The target was a bacterial BrnT family toxin.

Target sequence: MKFEYDSEKSVSNHNKHGINFHEAQSLWEDPEYIEIPAITSDEPQFLVIGKINGKHWSGVITYRGECIRIISVRRSRKEEIDLYES

Starting minibinder sequence: RSFLAYIIRVLGAIIDPQATGDPRLVVRDWAKSDPMLYESLLRVGERHFPNSPREYREFIALLNQ

In silico complex, binder last:
């Protein structure tokens, strides 16, 4: 599985949310992760919900062929946790 | 209340947090809007109803309306 991202946005994401995009790649190691579609005006995006070290994180991504482009990552919201734990 | 109704309500809240209507319609309309969205919702159904054939069939029926 290949990942790409904007390095400046990764640094900003770490400062804002406490996780950079390299660390966020661990979401795909959670065998229970959920991918939910999200539509934008440009290209299709997905919300990925998973656990890293016992904490729930939600990442916004898009696909470029077989490459996953990480756009942003934050702590999961209540509804996202509820779906994951259901 | 049923587990199916609960999952549909949660999905609706994630998809459209501002919606005030029936979450079944939010999920159905989302499923019809794009094949990639439909396929992702199929996987959600498979994950959440593995041992509930009735609820699984009802969820799939909603997606196909």
């Amino acid at each position: 599985m290949k990942f790409e991202y904007d390095s400046e946005k990764s640094v900003s994401n770490h400062n804002k949310h406490g996780i950079n995009f390299h660390e966020a790649q661990s979401l795909w190691e959670d065998p229970e992760y959920i991918e939910i579609p999200a539509i934008t005006s440009d290209e299709p995006q997905f919300l990925v919900i998973g656990k890293i070290n016992g904490k729930h994180w939600s990442g916004v991504i898009t696909y470029r062929g077989e490459c996953i482009r990480i756009i942003s990552v934050r702590r999961s919201r209540k509804e996202e946790i509820d779906l994951y734990e259901s | 209340r049923s587990f199916l109704a609960y999952i549909i309500r949660v999905l609706g809240a994630i998809i459209d947090p501002q919606a005030t209507g029936d979450p079944r319609l939010v999920v159905r309309d989302w499923a019809k809007s794009d094949p990639m969205l439909y396929e992702s919702l199929l996987r959600v159904g498979e994950r959440h109803f593995p041992n509930s054939p009735r609820e699984y069939r009802e969820f799939i029926a909603l997606l196909n309306q």

Every structure and every effect on binding described here came from computation, with nothing measured at the bench.

The first step changed the binder by Pro17→Gln, Ser40→Glu and Arg47→Tyr, and predicted affinity fell sharply. Arg47, on the binder's third helix, had formed a salt bridge with target Glu32, hydrogen-bonded to the backbones of Glu32 and Tyr84, and rested against Ile34. Tyrosine cannot supply that positive charge, and the new Glu40 would sit near the target's acidic Glu35. Either could have hurt, but the variant had no reliable bound model to inspect. The starting design remained the incumbent, the best so far.

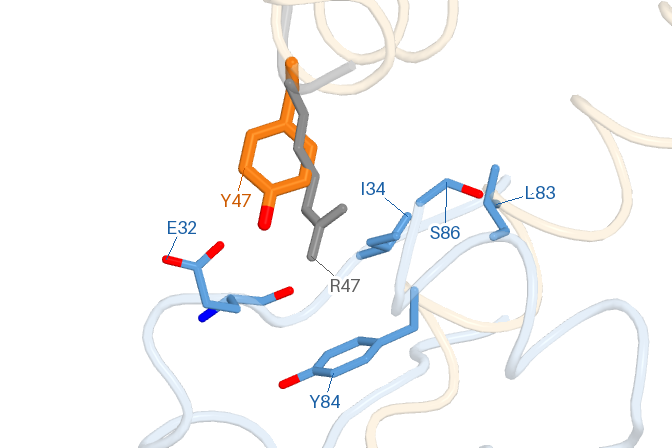
Arg47→Tyr overlaid on the earlier pose near target Glu32, Ile34 and Tyr84, with the old side chain gray, the new one orange and target residues blue. Here and below, any dashes link polar atoms that lie close in one sampled model; the text counts only contacts that most of the models share.

Val10→Trp, made alone, sent computed binding far down. Valine on the binder's first helix had nestled against target Glu79 and Leu83. With tryptophan there, the binder could not be placed with confidence, which suggests that the double ring was too bulky for this spot on the target's helix.

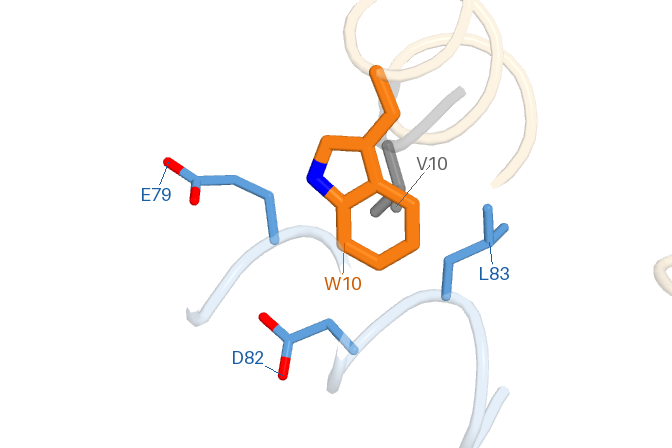
Val10→Trp beside target Glu79, Asp82 and Leu83.

Next came Phe3→Ser, Ile14→Arg and Arg47→Ile, for a large predicted loss. The binder's Ile14 had sat among target Ile36, Glu79, Glu80 and Leu83, while its Phe3 lay against target Ser86. Nearby glutamates might seem to invite arginine, but isoleucine probably served as hydrophobic packing. With the Arg47 salt bridge also removed and no dependable pose, the blame could not be divided.

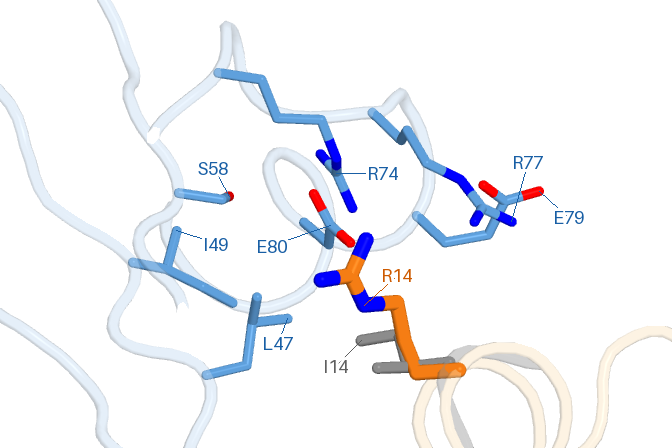
Ile14→Arg overlaid on the earlier pose, with target Arg74, Arg77, Glu79 and Glu80.

With Phe3→Tyr, Tyr6→Gln and His48→Tyr, predicted binding was reduced. The binder's His48 had hydrogen-bonded to the backbone of target Leu83, and all three replaced residues lay by target Ser86, though Tyr6 only grazed it. A longer tyrosine may be unable to reproduce histidine's hydrogen bond, but the modelled complex was too uncertain to tell.

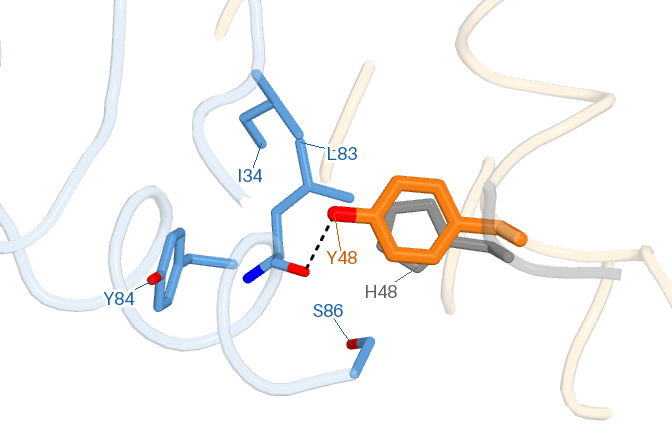
His48→Tyr among target Ile34, Leu83, Tyr84 and Ser86.

The single change Ser40→Asp was expected to reduce affinity greatly. This third-helix serine had only brushed target Glu35, Pro37 and Phe46, yet replacing it left no convincing bound arrangement. Aspartate likely brought a negative charge too close to Glu35. A residue can make little contact and still be hard to replace.

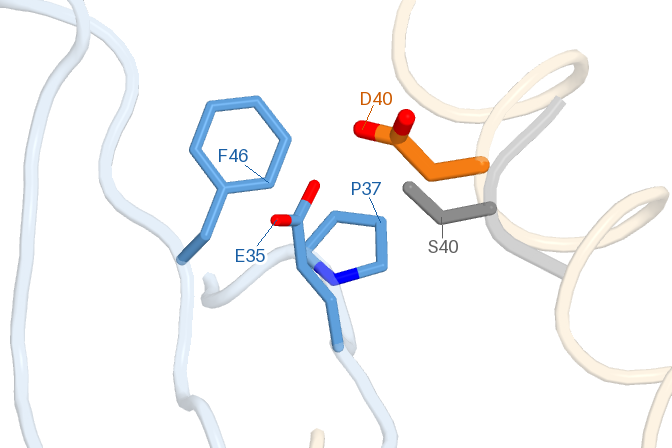
Ser40→Asp facing target Glu35, Pro37 and Phe46.

Leu37→Glu made predicted affinity fall steeply. The binder's leucine, also on the third helix, had leaned on the ring of target Pro37. No trustworthy pose emerged for the variant, but a plausible cost was pulling a carboxylate out of water onto a nonpolar surface.

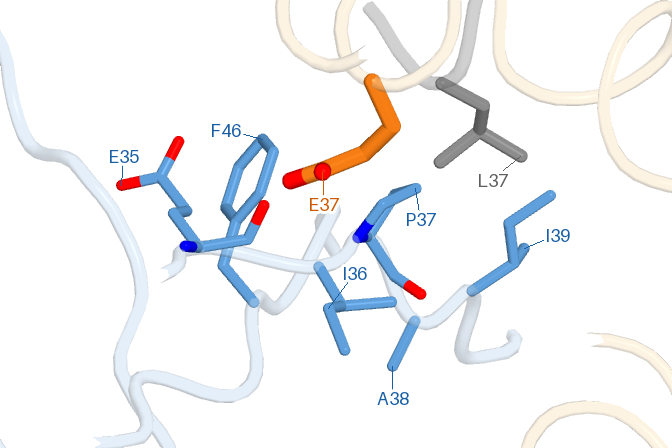
Leu37→Glu placed on the earlier pose near target Pro37 and Phe46.

Combining Asp34→Ala, Leu37→Arg and Arg47→Gly produced a large predicted loss. The binder's loop residue Asp34 had no lasting contact to lose. Arginine, however, would put a charge beside target Pro37, and glycine would remove the salt bridge to target Glu32 while loosening the third helix. These were the likelier culprits, although the variant's placement was unresolved.

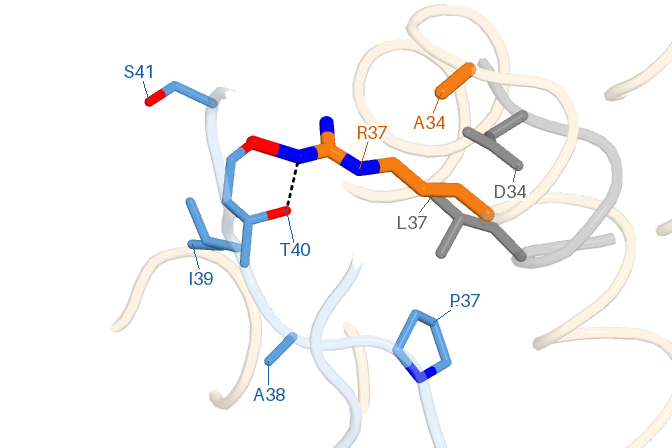
Leu37→Arg and Asp34→Ala along target Pro37, Ala38 and Ile39.

After Trp30→Met, Ser33→Asp and Arg47→Ile, computed binding went down heavily. Trp30, on the binder's second helix, had covered target Pro37, Ala38 and Ile39, whereas binder Ser33 had no regular partner. There was no firm model of the new contacts, but isoleucine's side chain cannot make any of Arg47's polar bonds.

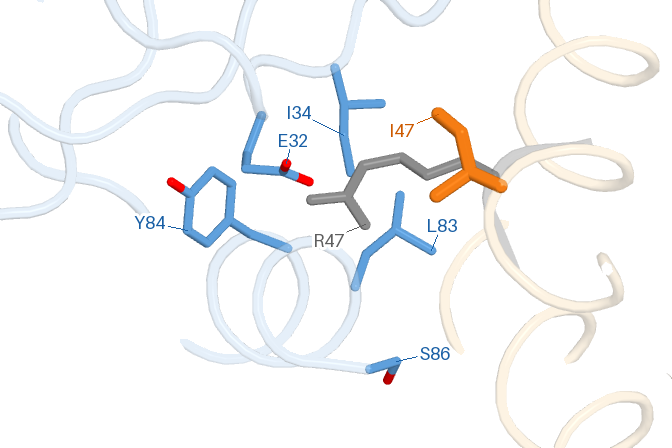
Arg47→Ile superimposed on the earlier pose, with target Glu32, Ile34 and Tyr84.

A step with Ile14→His, Leu37→Phe and Ser40→Val left predicted binding much reduced. Histidine introduced a polar ring where isoleucine had met target Ile36 and Leu83, and the other two changes added bulk near target Pro37. Poorer packing and crowding were both possible, and no credible pose was available to distinguish them.

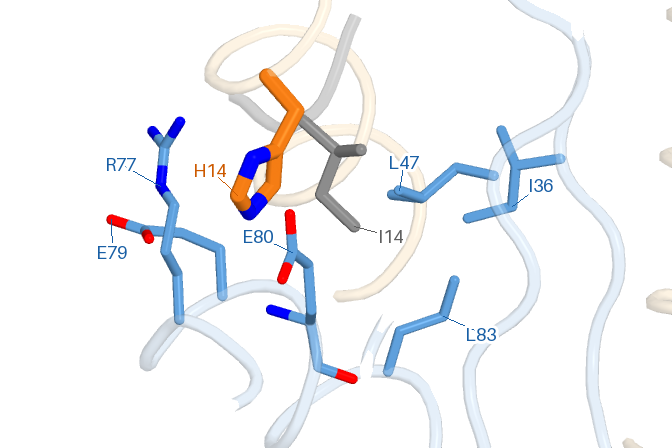
Ile14→His set on the earlier pose among target Ile36, Glu79, Glu80 and Leu83.

Val10→Met, Leu37→Trp and Ser40→Leu together caused a steep fall in predicted affinity. Each enlarged a side chain, the first facing target Glu79 and Leu83 and the others near target Pro37. The binder no longer docked convincingly, perhaps because two bigger residues held its third helix away from the target's strand. Methionine's own effect could not be separated out.

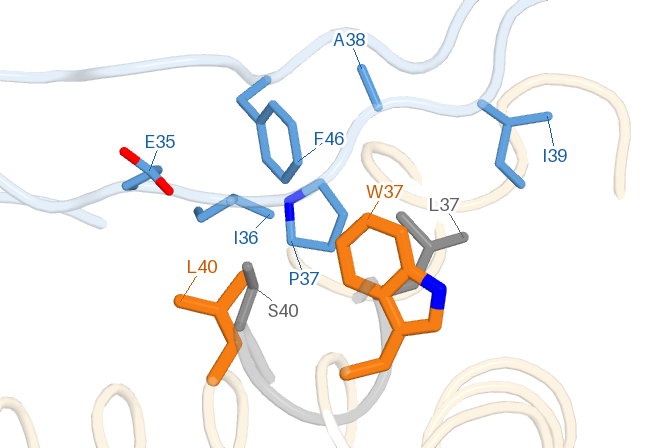
Leu37→Trp and Ser40→Leu beside target Glu35, Pro37 and Phe46.

Tyr6→Thr, Trp30→Val and Ser40→Leu were expected to reduce affinity severely. The binder gave up a glancing contact from tyrosine and the broad ring that had lain over target Pro37 to Ile39. Its pose was again uncertain. Every replacement of binder Ser40 had accompanied a large predicted loss, consistent with a tight space, though only aspartate was tested alone.

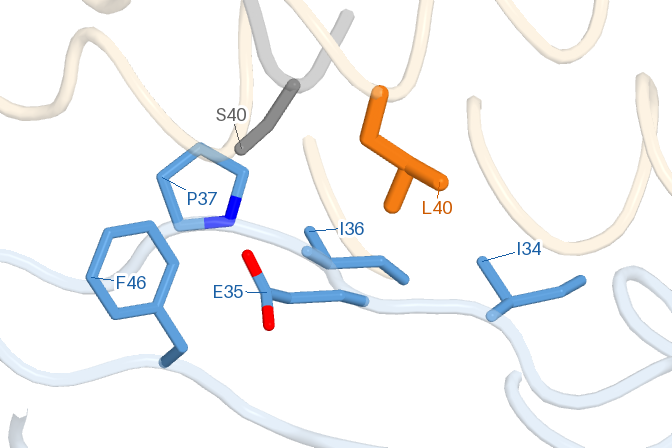
Ser40→Leu overlaid on the earlier pose near target Glu35, Pro37 and Phe46.

Val10→Leu, made alone, sent computed binding far up. Leucine kept valine's contacts with target Glu79 and Leu83 and also reached Asp82. Elsewhere, binder Ser40 settled against target Phe46. One extra carbon apparently filled space that valine had left open, without the bulk of tryptophan. This variant became the incumbent.

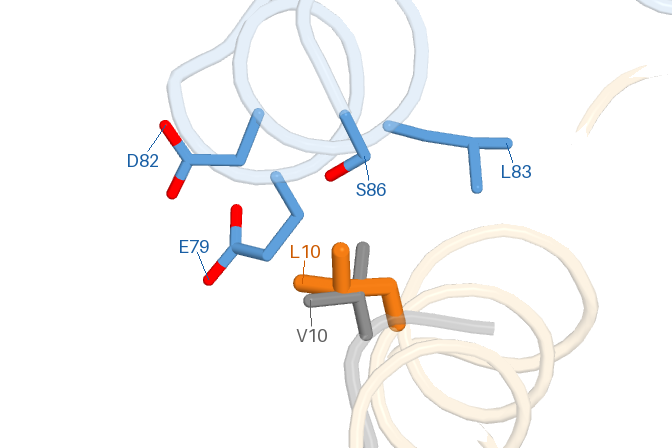
Val10→Leu beside target Glu79, Asp82 and Leu83.

On that background, Arg1→Glu, Asp34→Ser and Leu37→Ala gave a predicted gain. Binder position 1 had no persistent contact before or after, and position 34 lost one that it had made with target Pro44 in the incumbent. Alanine still touched target Pro37 but lacked leucine's reach to Phe46, while binder Trp30 picked up contact with Pro37. A smaller residue may have eased the fit, but the contacts did not clearly explain the result. All three changes were carried forward.

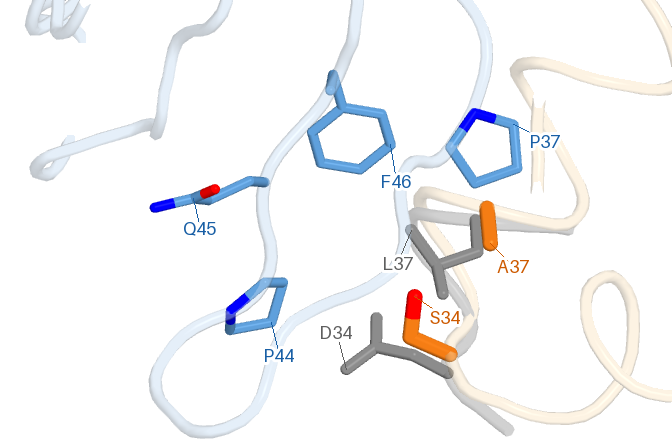
Leu37→Ala and Asp34→Ser with target Pro37, Pro44 and Phe46.

Predicted binding was greatly reduced by Phe3→Gln, Leu10→His and Trp30→Tyr. Histidine retained leucine's neighbours and even added a hydrogen bond to target Glu79. Meanwhile, glutamine let go of target Ser86, which binder Tyr6 took up, and the new Tyr30 met target Ala38 and Ile39 but missed Pro37. The extra hydrogen bond seemingly did not repay the loss of nonpolar packing.

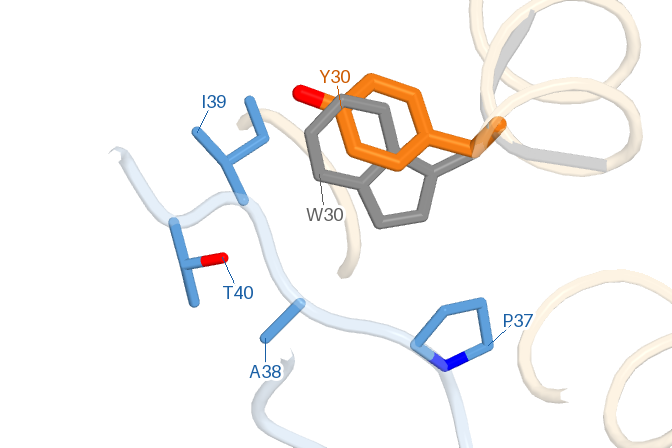
Trp30→Tyr beside target Pro37, Ala38 and Ile39.

With Trp30→Ala, Ala37→Val and Val44→Ile, predicted binding was essentially unchanged. The tryptophan's contacts vanished, as did a hydrogen bond that the incumbent's Ser40 made to target Glu35. In exchange, Ile44 pressed on target Ile34 and Ile36, which valine had only skimmed, Val37 reached target Phe46, and binder Ile15 met target Ile39. The gains and losses may have cancelled, and the incumbent stayed.

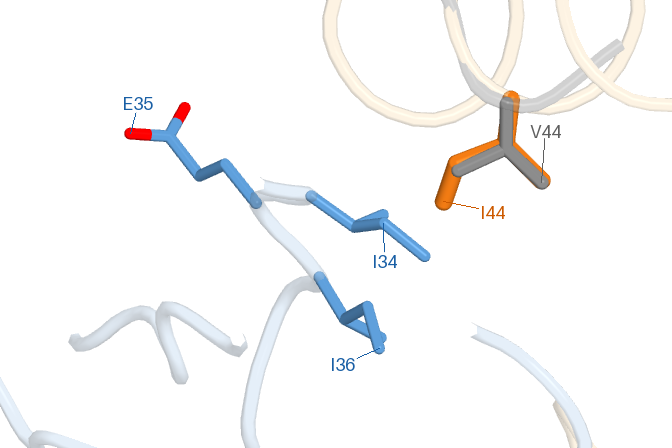
Val44→Ile facing target Ile34, Glu35 and Ile36.

Asp16→Lys, Arg47→Pro and His48→Tyr brought a large predicted loss. In the incumbent, loop residue Asp16 had touched target Ile39, while Arg47 and His48 held the target's backbone at Glu32, Tyr84 and Leu83. Proline cannot replace arginine's bonds and tends to break helices, so this end of the third helix may have lost both its grip and its shape. No reliable complex was obtained.

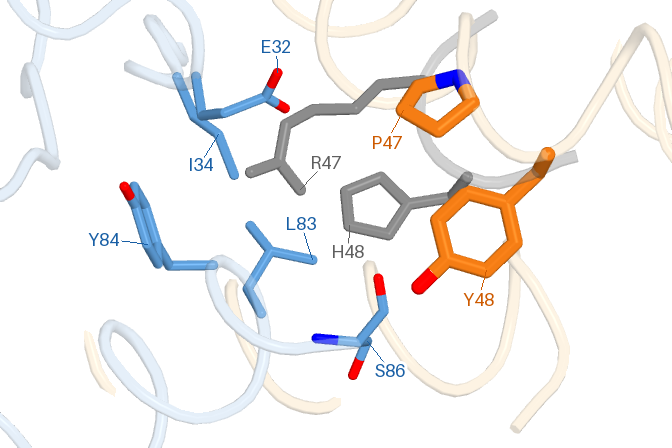
Arg47→Pro and His48→Tyr laid over the earlier pose near target Glu32, Leu83 and Tyr84.

With Tyr6→Arg, Trp30→Ala and Val44→Ile, predicted affinity rose. Arginine, like tyrosine before it, only grazed target Asp82 and Ser86, and alanine kept just a trace of contact with target Pro37. Ile44 now bore against target Ile36, as did the binder's Leu11 and Ile15, with Ile15 also reaching target Ile39. Closer hydrophobic packing around Ile36 was a plausible cause. The same changes at 30 and 44 had been neutral alongside Val37 and Tyr6, so keeping Ala37, adding Arg6 or both appeared to matter. This variant became the incumbent.

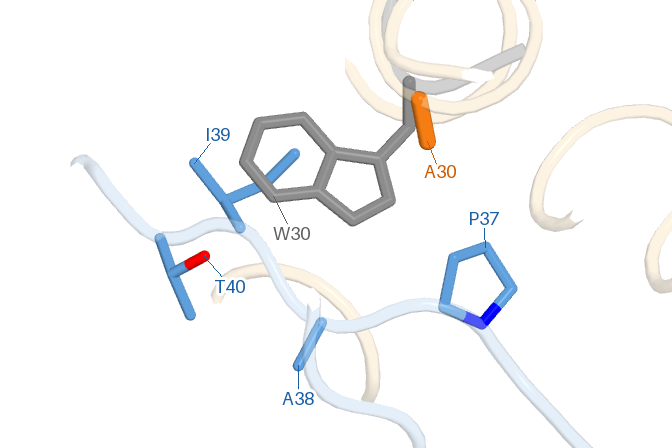
Trp30→Ala beside target Pro37, Ala38 and Ile39.

Leu10→Tyr, Ala13→Lys and Leu41→Arg drove computed binding far down. Tyrosine put a large ring where leucine had fitted against target Glu79, Asp82 and Leu83, and arginine put a charge where Leu41 had rested on target Pro37. Binder Ala13 had scarcely reached target Glu79. The pose was uncertain, but any attraction between lysine and that glutamate was presumably outweighed.

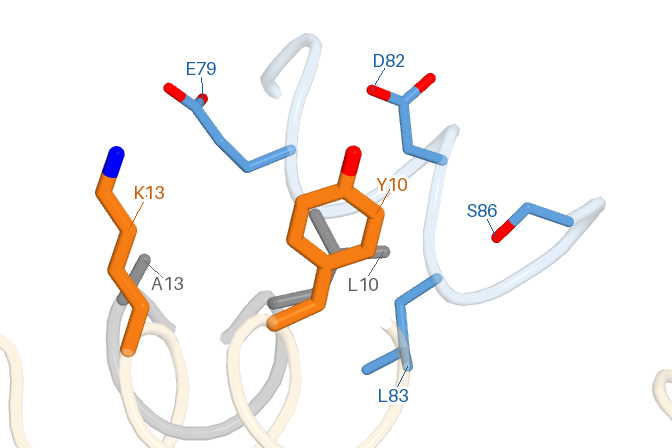
Leu10→Tyr and Ala13→Lys near target Glu79, Asp82 and Leu83.

The best design overall therefore carried Arg1→Glu, Tyr6→Arg, Val10→Leu, Trp30→Ala, Asp34→Ser, Leu37→Ala and Val44→Ile. Its predicted binding was greatly improved over the start, and its interface was modelled with confidence.

Final sequence: ESFLARIIRLLGAIIDPQATGDPRLVVRDAAKSSPMAYESLLRIGERHFPNSPREYREFIALLNQ

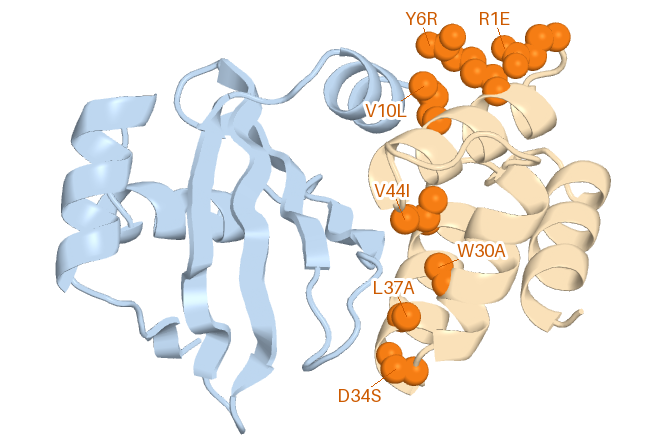
The whole final complex, with the target pale blue, the binder pale orange and side chains that differ from the start as orange spheres.

Against this target, the predictions favored an aliphatic surface over target Leu83 and Ile36, supplied by binder Ile7, Leu10, Leu11, Ile14 and Ile15 on the first helix and Ile44 on the third. Position 10 gave the clearest lesson in size: leucine did far better than valine, and tryptophan far worse. Around this core, binder Phe3 met target Ser86, binder Met36 met target Phe46 and Tyr63, and the nonpolar binder residues Ala37 and Leu41 covered target Pro37. Tryptophan at binder position 30 was dispensable, at least in variants carrying Ile44.

The favored designs also kept a row of polar side chains on the third helix: a small Ser40 and a positive Arg43 for target Glu35, Arg47 for target Glu32 and the Tyr84 backbone, and His48 for the backbone of target Leu83. Single changes argued against acidic residues at binder positions 37 and 40. Combined changes argued, less directly, against other rings at 10, polar residues at 14, bulk at 37 and 40, positive charge beside target Pro37, and replacing the binder's Arg47 or His48.